# Mutating an antibody Fv against a Blumeria hordei effector candidate

The target was a candidate secreted effector protein from Blumeria hordei.

Target sequence: MKFFSSASTAALTCLLSLVPVAHGEPYFKCTQNTIFTMAELQRDKVYFLETNAKHGDPLGPNGEAYPTHRYSMIPNRGYTTTYLFQLVDEAPTFRVFEKQSREFYPCNLIEN

Starting Fv, numbered sequentially along each chain: VH: QVQLVQSGGGVVQPGRSLKLSCLASGYIFGDSSMNWVKQRPGRGLEWIGRIEAQLDIIHYNQDFKDRFTISRDKSKNTLYLQMNSLRPEDTAVYYCARNKNGPAADWGQGTLVTVSS VL: DIQMTQSPSTLSASVGDRVTITCKASENVYRSVSWYQQKPGKAPKLLIYGASTLQTGVPSRFSGSGSGTDFTLTISSLQPDDFATYYCGQKSWSSDTFGQGTKVEVK

The two are predicted to dock like this:
Amino acid sequence: MKFFSSASTAALTCLLSLVPVAHGEPYFKCTQNTIFTMAELQRDKVYFLETNAKHGDPLGPNGEAYPTHRYSMIPNRGYTTTYLFQLVDEAPTFRVFEKQSREFYPCNLIEN
Amino acid sequence: QVQLVQSGGGVVQPGRSLKLSCLASGYIFGDSSMNWVKQRPGRGLEWIGRIEAQLDIIHYNQDFKDRFTISRDKSKNTLYLQMNSLRPEDTAVYYCARNKNGPAADWGQGTLVTVSS
Amino acid sequence: DIQMTQSPSTLSASVGDRVTITCKASENVYRSVSWYQQKPGKAPKLLIYGASTLQTGVPSRFSGSGSGTDFTLTISSLQPDDFATYYCGQKSWSSDTFGQGTKVEVK
Repeated sequence: MKFFSSASTAALTCLLSLVPVAHGEPYFKCTQNTIFTMAELQRDKVYFLETNAKHGDPLGPNGEAYPTHRYSMIPNRGYTTTYLFQLVDEAPTFRVFEKQSREFYPCNLIEN
Repeated sequence: QVQLVQSGGGVVQPGRSLKLSCLASGYIFGDSSMNWVKQRPGRGLEWIGRIEAQLDIIHYNQDFKDRFTISRDKSKNTLYLQMNSLRPEDTAVYYCARNKNGPAADWGQGTLVTVSS
Repeated sequence: DIQMTQSPSTLSASVGDRVTITCKASENVYRSVSWYQQKPGKAPKLLIYGASTLQTGVPSRFSGSGSGTDFTLTISSLQPDDFATYYCGQKSWSSDTFGQGTKVEVK
């Protein structure tokens, strides 16, 4: 079994995003019914690195760059879509964005 | 109303240990990162470390990481600073502080620690 | 790692003066700079975060500017309540650094 690098392990997260969300579990909803659960983001926290942040990424309210993870997949429509995940230091701990036309758009946090 | 009420200070001899407490109220305790900050008499502010919101990863100023330990007990809404092998230069006021919108926005009243023989 | 150098160390001023305090970071900190006010025997009070955003309840005579490495706190018309020590601070994910402080005192 080969070890995955942080850039290559995003495919494992895709399998979890296809599973129906458990009742009451918070998740981020992006377009095309793509979801990322809070639990899977927490399991993937090791991939959030300060060195992955790039110029043009969304900044925090204090004007800082955050530890970042990037993930690309082909959702239901057959288009490669890039997702950006940031680790922030207050609840709800993560920010999730979908890249469209060179811009990042926030995915909606859904809580019950 | 956010409140951070500090305790546990006092006068101790060099080489001893002391545990400072910071009791938090007015917010969900685990939802914010929290810091400890040192200020020697007549001196500036010196960051000791931070515990991250929810994930509880701890970051230390390298000058303190060998003798000081940060922890928190969510069931007691209390942040702790364990200080070991105390030295005279550790004589200071110690602040706990809660991060909001990035930086430390809410501060405790400070706890004086005096290390002398 | 990241050092914050404040100047001046001490500043004598009169009520009504425009006061400017500067802070220089040893490397790019984007806009992740905050300003604090501290009076003797009291905890620091956050004035400005994100280089230029005023904390709730802080008077509008306080303002901040800068990005990258050079940052400024300005008090447009000094009031009696403003005699205090001021600190800049930078926040990165894994560490914080404060400037050495600037004491603003009665001329």

All structures and binding effects described here came from prediction, not measurement.

## 1. Heavy-chain S33E

Heavy-chain S33E was predicted to bind worse than the starting design, the first incumbent. The CDR-H1 serine had rested against target D89 and hydrogen-bonded to its backbone. The mutant could not be placed reliably on the target, perhaps because glutamate brought extra bulk and negative charge next to an aspartate.

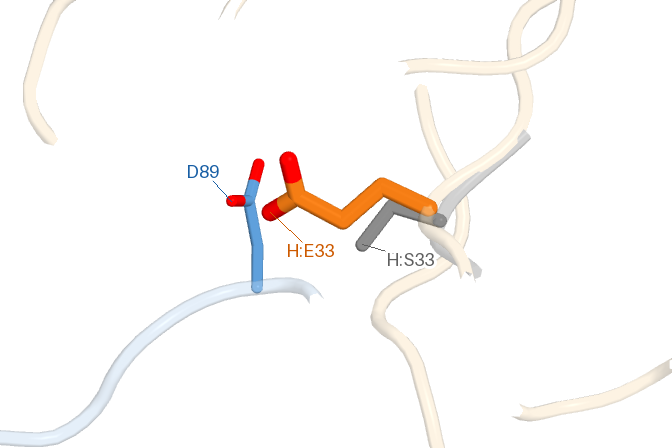
Heavy-chain S33E overlaid on the incumbent's pose near target D89, with the old side chain gray, the new one orange and target residues blue. Throughout, dashed lines are the polar contacts of just the one model drawn; the text counts only contacts that most of the models share.

## 2. Light-chain K91T

The calculation strongly disfavored light-chain K91T. This CDR-L3 lysine had formed salt bridges with target E64 and D89. Short, neutral threonine could supply neither the reach nor the charge, which probably explained why no convincing binding mode emerged.

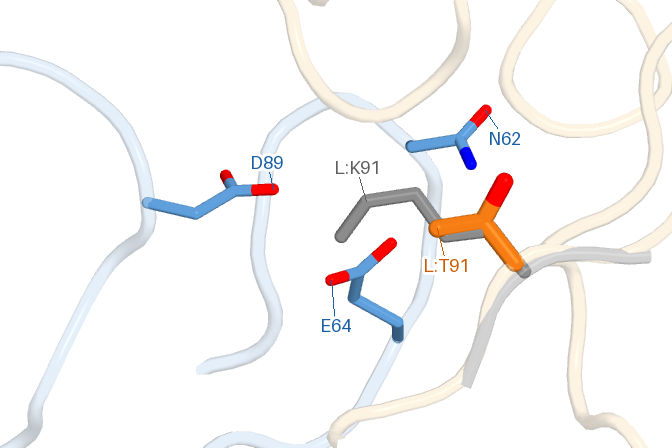
Light-chain K91T on the incumbent's pose, with target N62, E64 and D89.

## 3. Light-chain S94P

Light-chain S94P gave a much poorer predicted binder. The serine had only grazed target E50, too little to explain the mutant's uncertain placement. Proline restricts the backbone and may have distorted CDR-L3, where neighboring light-chain W93 lay against a broad patch of the target.

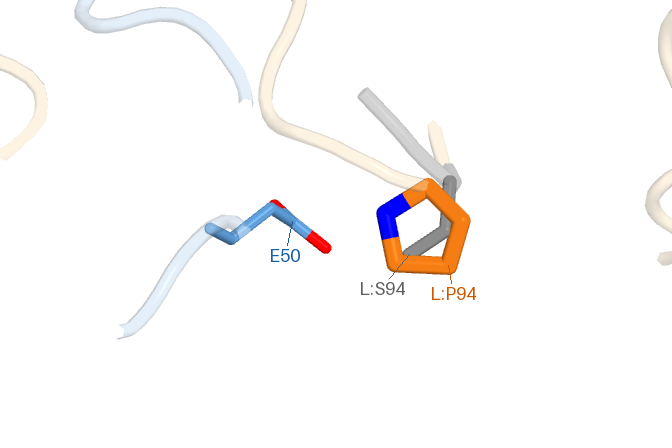
Light-chain S94P superimposed on the incumbent beside target E50.

## 4. Heavy-chain I57S

Heavy-chain I57S was far inferior by the score. The CDR-H2 isoleucine had made no persistent target contact, yet the mutant had no dependable pose. The contacts did not explain this, though the hydrophobic side chain might have supported its own loop.

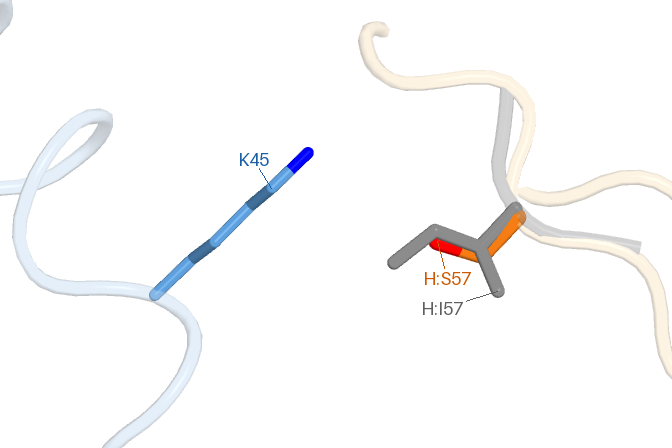
Heavy-chain I57S on the incumbent's pose, with target K45.

## 5. Heavy-chain D31E

Heavy-chain D31E was predicted to destabilize the complex greatly. The CDR-H1 aspartate had sat against target A91, their backbones joined by a hydrogen bond. Glutamate kept the charge but left the binding mode unresolved, suggesting that a longer side chain fitted poorly here.

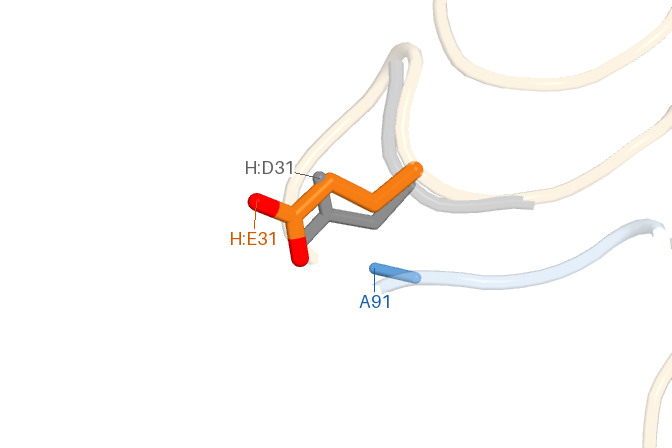
Heavy-chain D31E overlaid on the incumbent near target A91.

## 6. Heavy-chain N99D

With heavy-chain N99D, the Fv was predicted to bind much worse. The CDR-H3 asparagine had lightly touched target D89, and the mutant could not be positioned with confidence. Since size hardly changed, repulsion between the aspartates was a plausible cause.

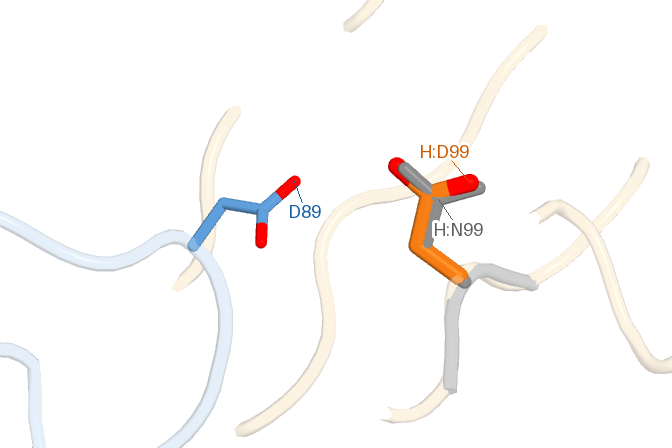
Heavy-chain N99D on the incumbent's pose, with target D89.

## 7. Heavy-chain S33K with light-chain R31L and G50T

Combining heavy-chain S33K with light-chain R31L and G50T produced a far poorer predicted binder. Each original residue had hydrogen-bonded through its backbone: heavy-chain S33 to target D89, light-chain R31 to target G63, and light-chain G50 to target N62. Added bulk at the serine or glycine may have obstructed these close approaches, but the pose was unreliable and no mutation could be blamed individually.

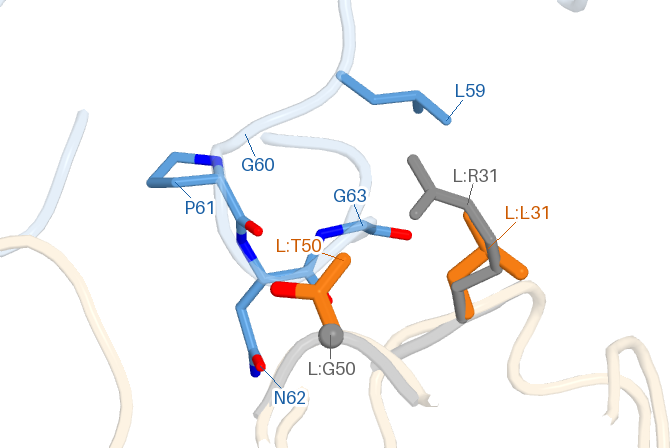
Light-chain R31L and G50T superimposed on the incumbent beside target L59 through G63.

## 8. Heavy-chain L55F

Heavy-chain L55F was predicted to bind much better and became the incumbent. The CDR-H2 leucine had contacted target K45 and T93. Phenylalanine kept those partners and also reached target L87 and F94, so its larger ring probably covered more nonpolar surface.

Elsewhere, light-chain Y30 gained packing with target L59, and light-chain K91 with target E64. Heavy-chain A53 lost its packing with target E90, and light-chain G50 its hydrogen bond to target N62.

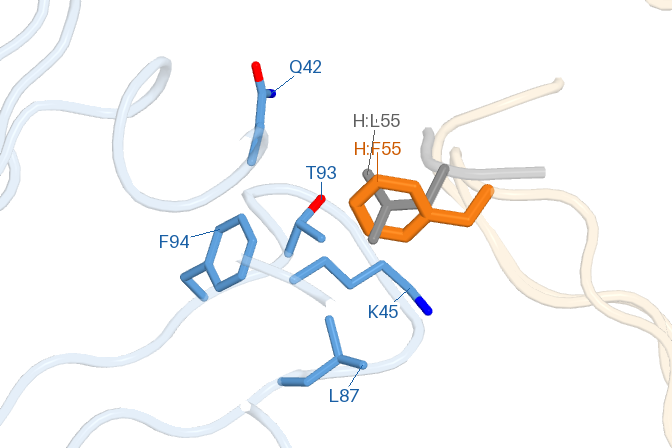
Heavy-chain L55F among target Q42, K45, L87, T93 and F94.

## 9. Heavy-chain D31W and G102A with light-chain S94K

The mutant carrying heavy-chain D31W and G102A plus light-chain S94K was far inferior to the new incumbent by the score. Heavy-chain D31 had bonded to the backbone of target A91, heavy-chain G102 had skimmed target N62, E64 and E90, and light-chain S94 had brushed target E50. No trustworthy pose remained. Crowding by tryptophan or lost glycine flexibility might have contributed, but the effects were not separable.

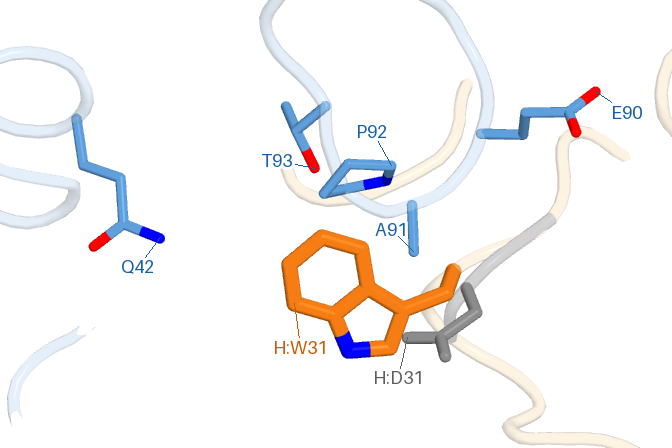
Heavy-chain D31W on the incumbent's pose, with target Q42 and E90 through T93.

## 10. Heavy-chain S32A and I57L with light-chain S32N

Together, heavy-chain S32A and I57L and light-chain S32N were heavily disfavored by the calculation. The heavy-chain residues had only approached target D89 and K45, respectively, whereas light-chain S32 had hydrogen-bonded to target N62 and lain against target E64. Asparagine may have been too large there, although the simultaneous mutations and an uncertain pose left the cause open.

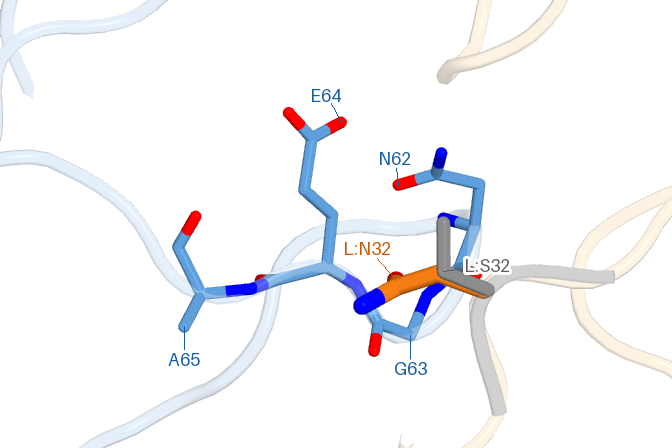
Light-chain S32N overlaid on the incumbent beside target N62 through A65.

## 11. Light-chain Y30L

Light-chain Y30L yielded a better predicted binder and was carried forward. The CDR-L1 tyrosine had leaned on target L59, while leucine made only glancing contact with target L59, G63 and A65. Light-chain S32 also lost a hydrogen bond to target N62. These sparser contacts did not account for the gain.

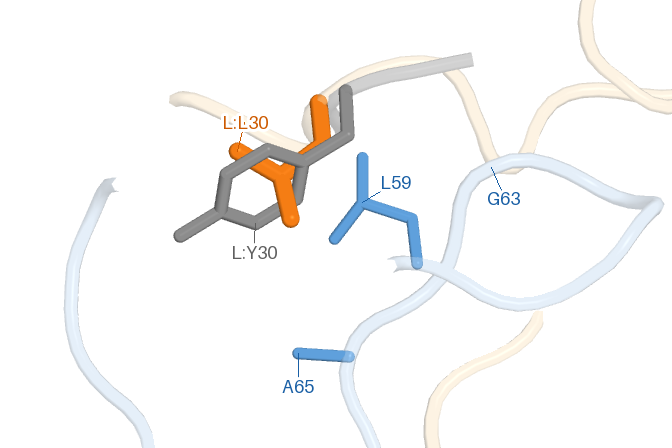
Light-chain Y30L near target L59, G63 and A65.

## 12. Heavy-chain S33A, E52G and F55L

The heavy-chain mutant S33A, E52G and F55L was superior by the score and replaced the incumbent. Heavy-chain A33 kept the packing and backbone pairing with target D89 but gave up the hydroxyl's hydrogen bonds. At heavy-chain position 52, a faint contact moved from target K45 to D89. The restored leucine met target Q42 and T93, where phenylalanine had met target K45, L87 and F94.

Heavy-chain Q54 also shifted its packing from target T93 to A91 and P92, and light-chain W93 lost its packing with target Y66. Removing a glutamate near an acidic target loop may have helped, but no mutation could be credited alone. Reversing an earlier gain might even have carried a cost that the other mutations outweighed.

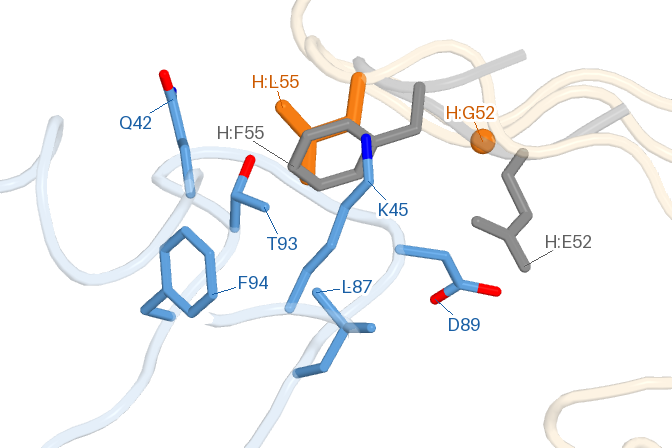
Heavy-chain F55L and E52G with target Q42, K45, L87, D89, T93 and F94.

## 13. Heavy-chain R50L

Heavy-chain R50L was predicted to destabilize the complex severely. The CDR-H2 arginine had formed a salt bridge with target D89, which leucine could not replace. The mutant lacked a well-defined binding mode, consistent with that aspartate needing positive partners.

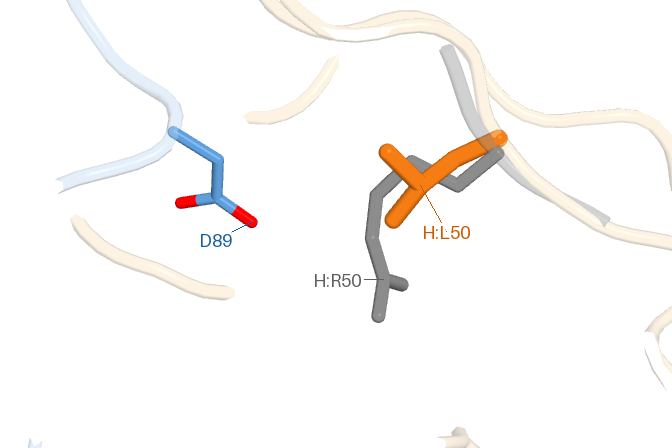
Heavy-chain R50L on the incumbent's pose, with target D89.

## 14. Light-chain D96T

Light-chain D96T was about level with the incumbent by the score and was not kept. Neither residue made lasting contact with the target, so this CDR-L3 charge appeared to matter little.

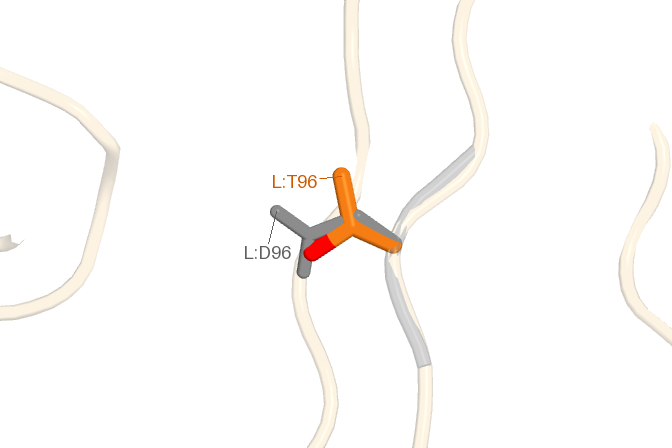
Light-chain D96T, with no target residue close enough to draw.

## 15. Light-chain W93S

The calculation disfavored light-chain W93S. Tryptophan had spread across target E50, P67, L87, V88 and D89. Serine still touched target P67 and hydrogen-bonded to target E50. New hydrogen bonds also linked light-chain S94 to target E50 and light-chain S32 to target N62. These polar gains apparently did not repay the loss of the broad aromatic surface.

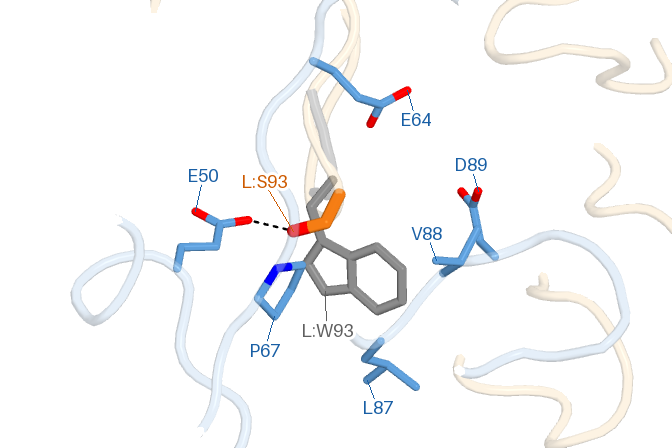
Light-chain W93S among target E50, E64, P67, L87, V88 and D89.

## 16. Heavy-chain S32G, L55D and N99L

Heavy-chain S32G, L55D and N99L together made a much poorer predicted binder. The serine and asparagine had marginally contacted target D89, and the leucine had rested on target Q42 and T93. Burying a charge in place of that leucine could have been costly, but the mutant's placement was uncertain and the other mutations may have contributed.

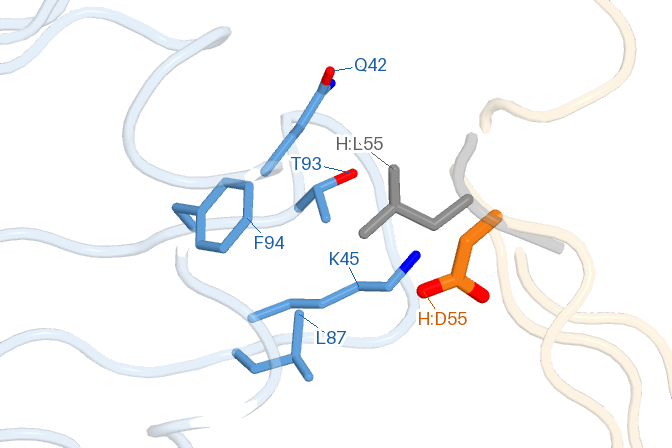
Heavy-chain L55D superimposed on the incumbent, with target Q42, K45, L87, T93 and F94.

## 17. Light-chain S32A

Light-chain S32A was predicted to bind about as well as the incumbent, which stayed in place. Both serine and alanine lay against target E64. The serine's earlier hydrogen bond to target N62 was already absent, which probably made the hydroxyl dispensable.

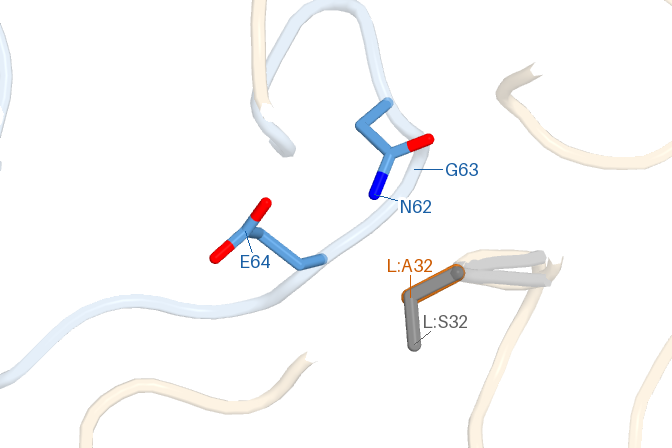
Light-chain S32A beside target N62, G63 and E64.

## The final design and the target's preferences

The best design was mutant 12, a far better predicted binder than the start, with a confidently modelled interface. It carried heavy-chain S33A and E52G and light-chain Y30L, while heavy-chain position 55 had returned to leucine.

Final sequence: VH: QVQLVQSGGGVVQPGRSLKLSCLASGYIFGDSAMNWVKQRPGRGLEWIGRIGAQLDIIHYNQDFKDRFTISRDKSKNTLYLQMNSLRPEDTAVYYCARNKNGPAADWGQGTLVTVSS VL: DIQMTQSPSTLSASVGDRVTITCKASENVLRSVSWYQQKPGKAPKLLIYGASTLQTGVPSRFSGSGSGTDFTLTISSLQPDDFATYYCGQKSWSSDTFGQGTKVEVK

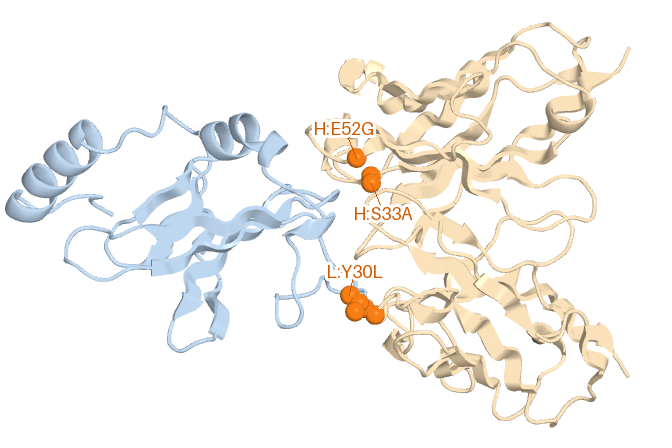
The whole final complex, with the target pale blue, the binder pale orange and side chains that differ from the start as orange spheres.

The predictions favored long, positive side chains facing the target's acidic loops. Light-chain K91 bridged target E64 and D89, and heavy-chain R50 also paired with target D89. Heavy-chain K100 paired with target E90, though it was never mutated.

For packing, they favored a broad aromatic ring at light-chain 93 and a hydrophobic residue at heavy-chain 55, where phenylalanine beat leucine in the only isolated comparison. Leucine was preferred to tyrosine at light-chain 30. Small residues, serine or alanine, suited heavy-chain 33 against target D89 and light-chain 32 against target E64.

The predictions argued against removing the salt bridges to target D89, placing acids near it at heavy-chain 33 or 99, lengthening heavy-chain D31, replacing heavy-chain I57 with serine, or putting proline at light-chain 94.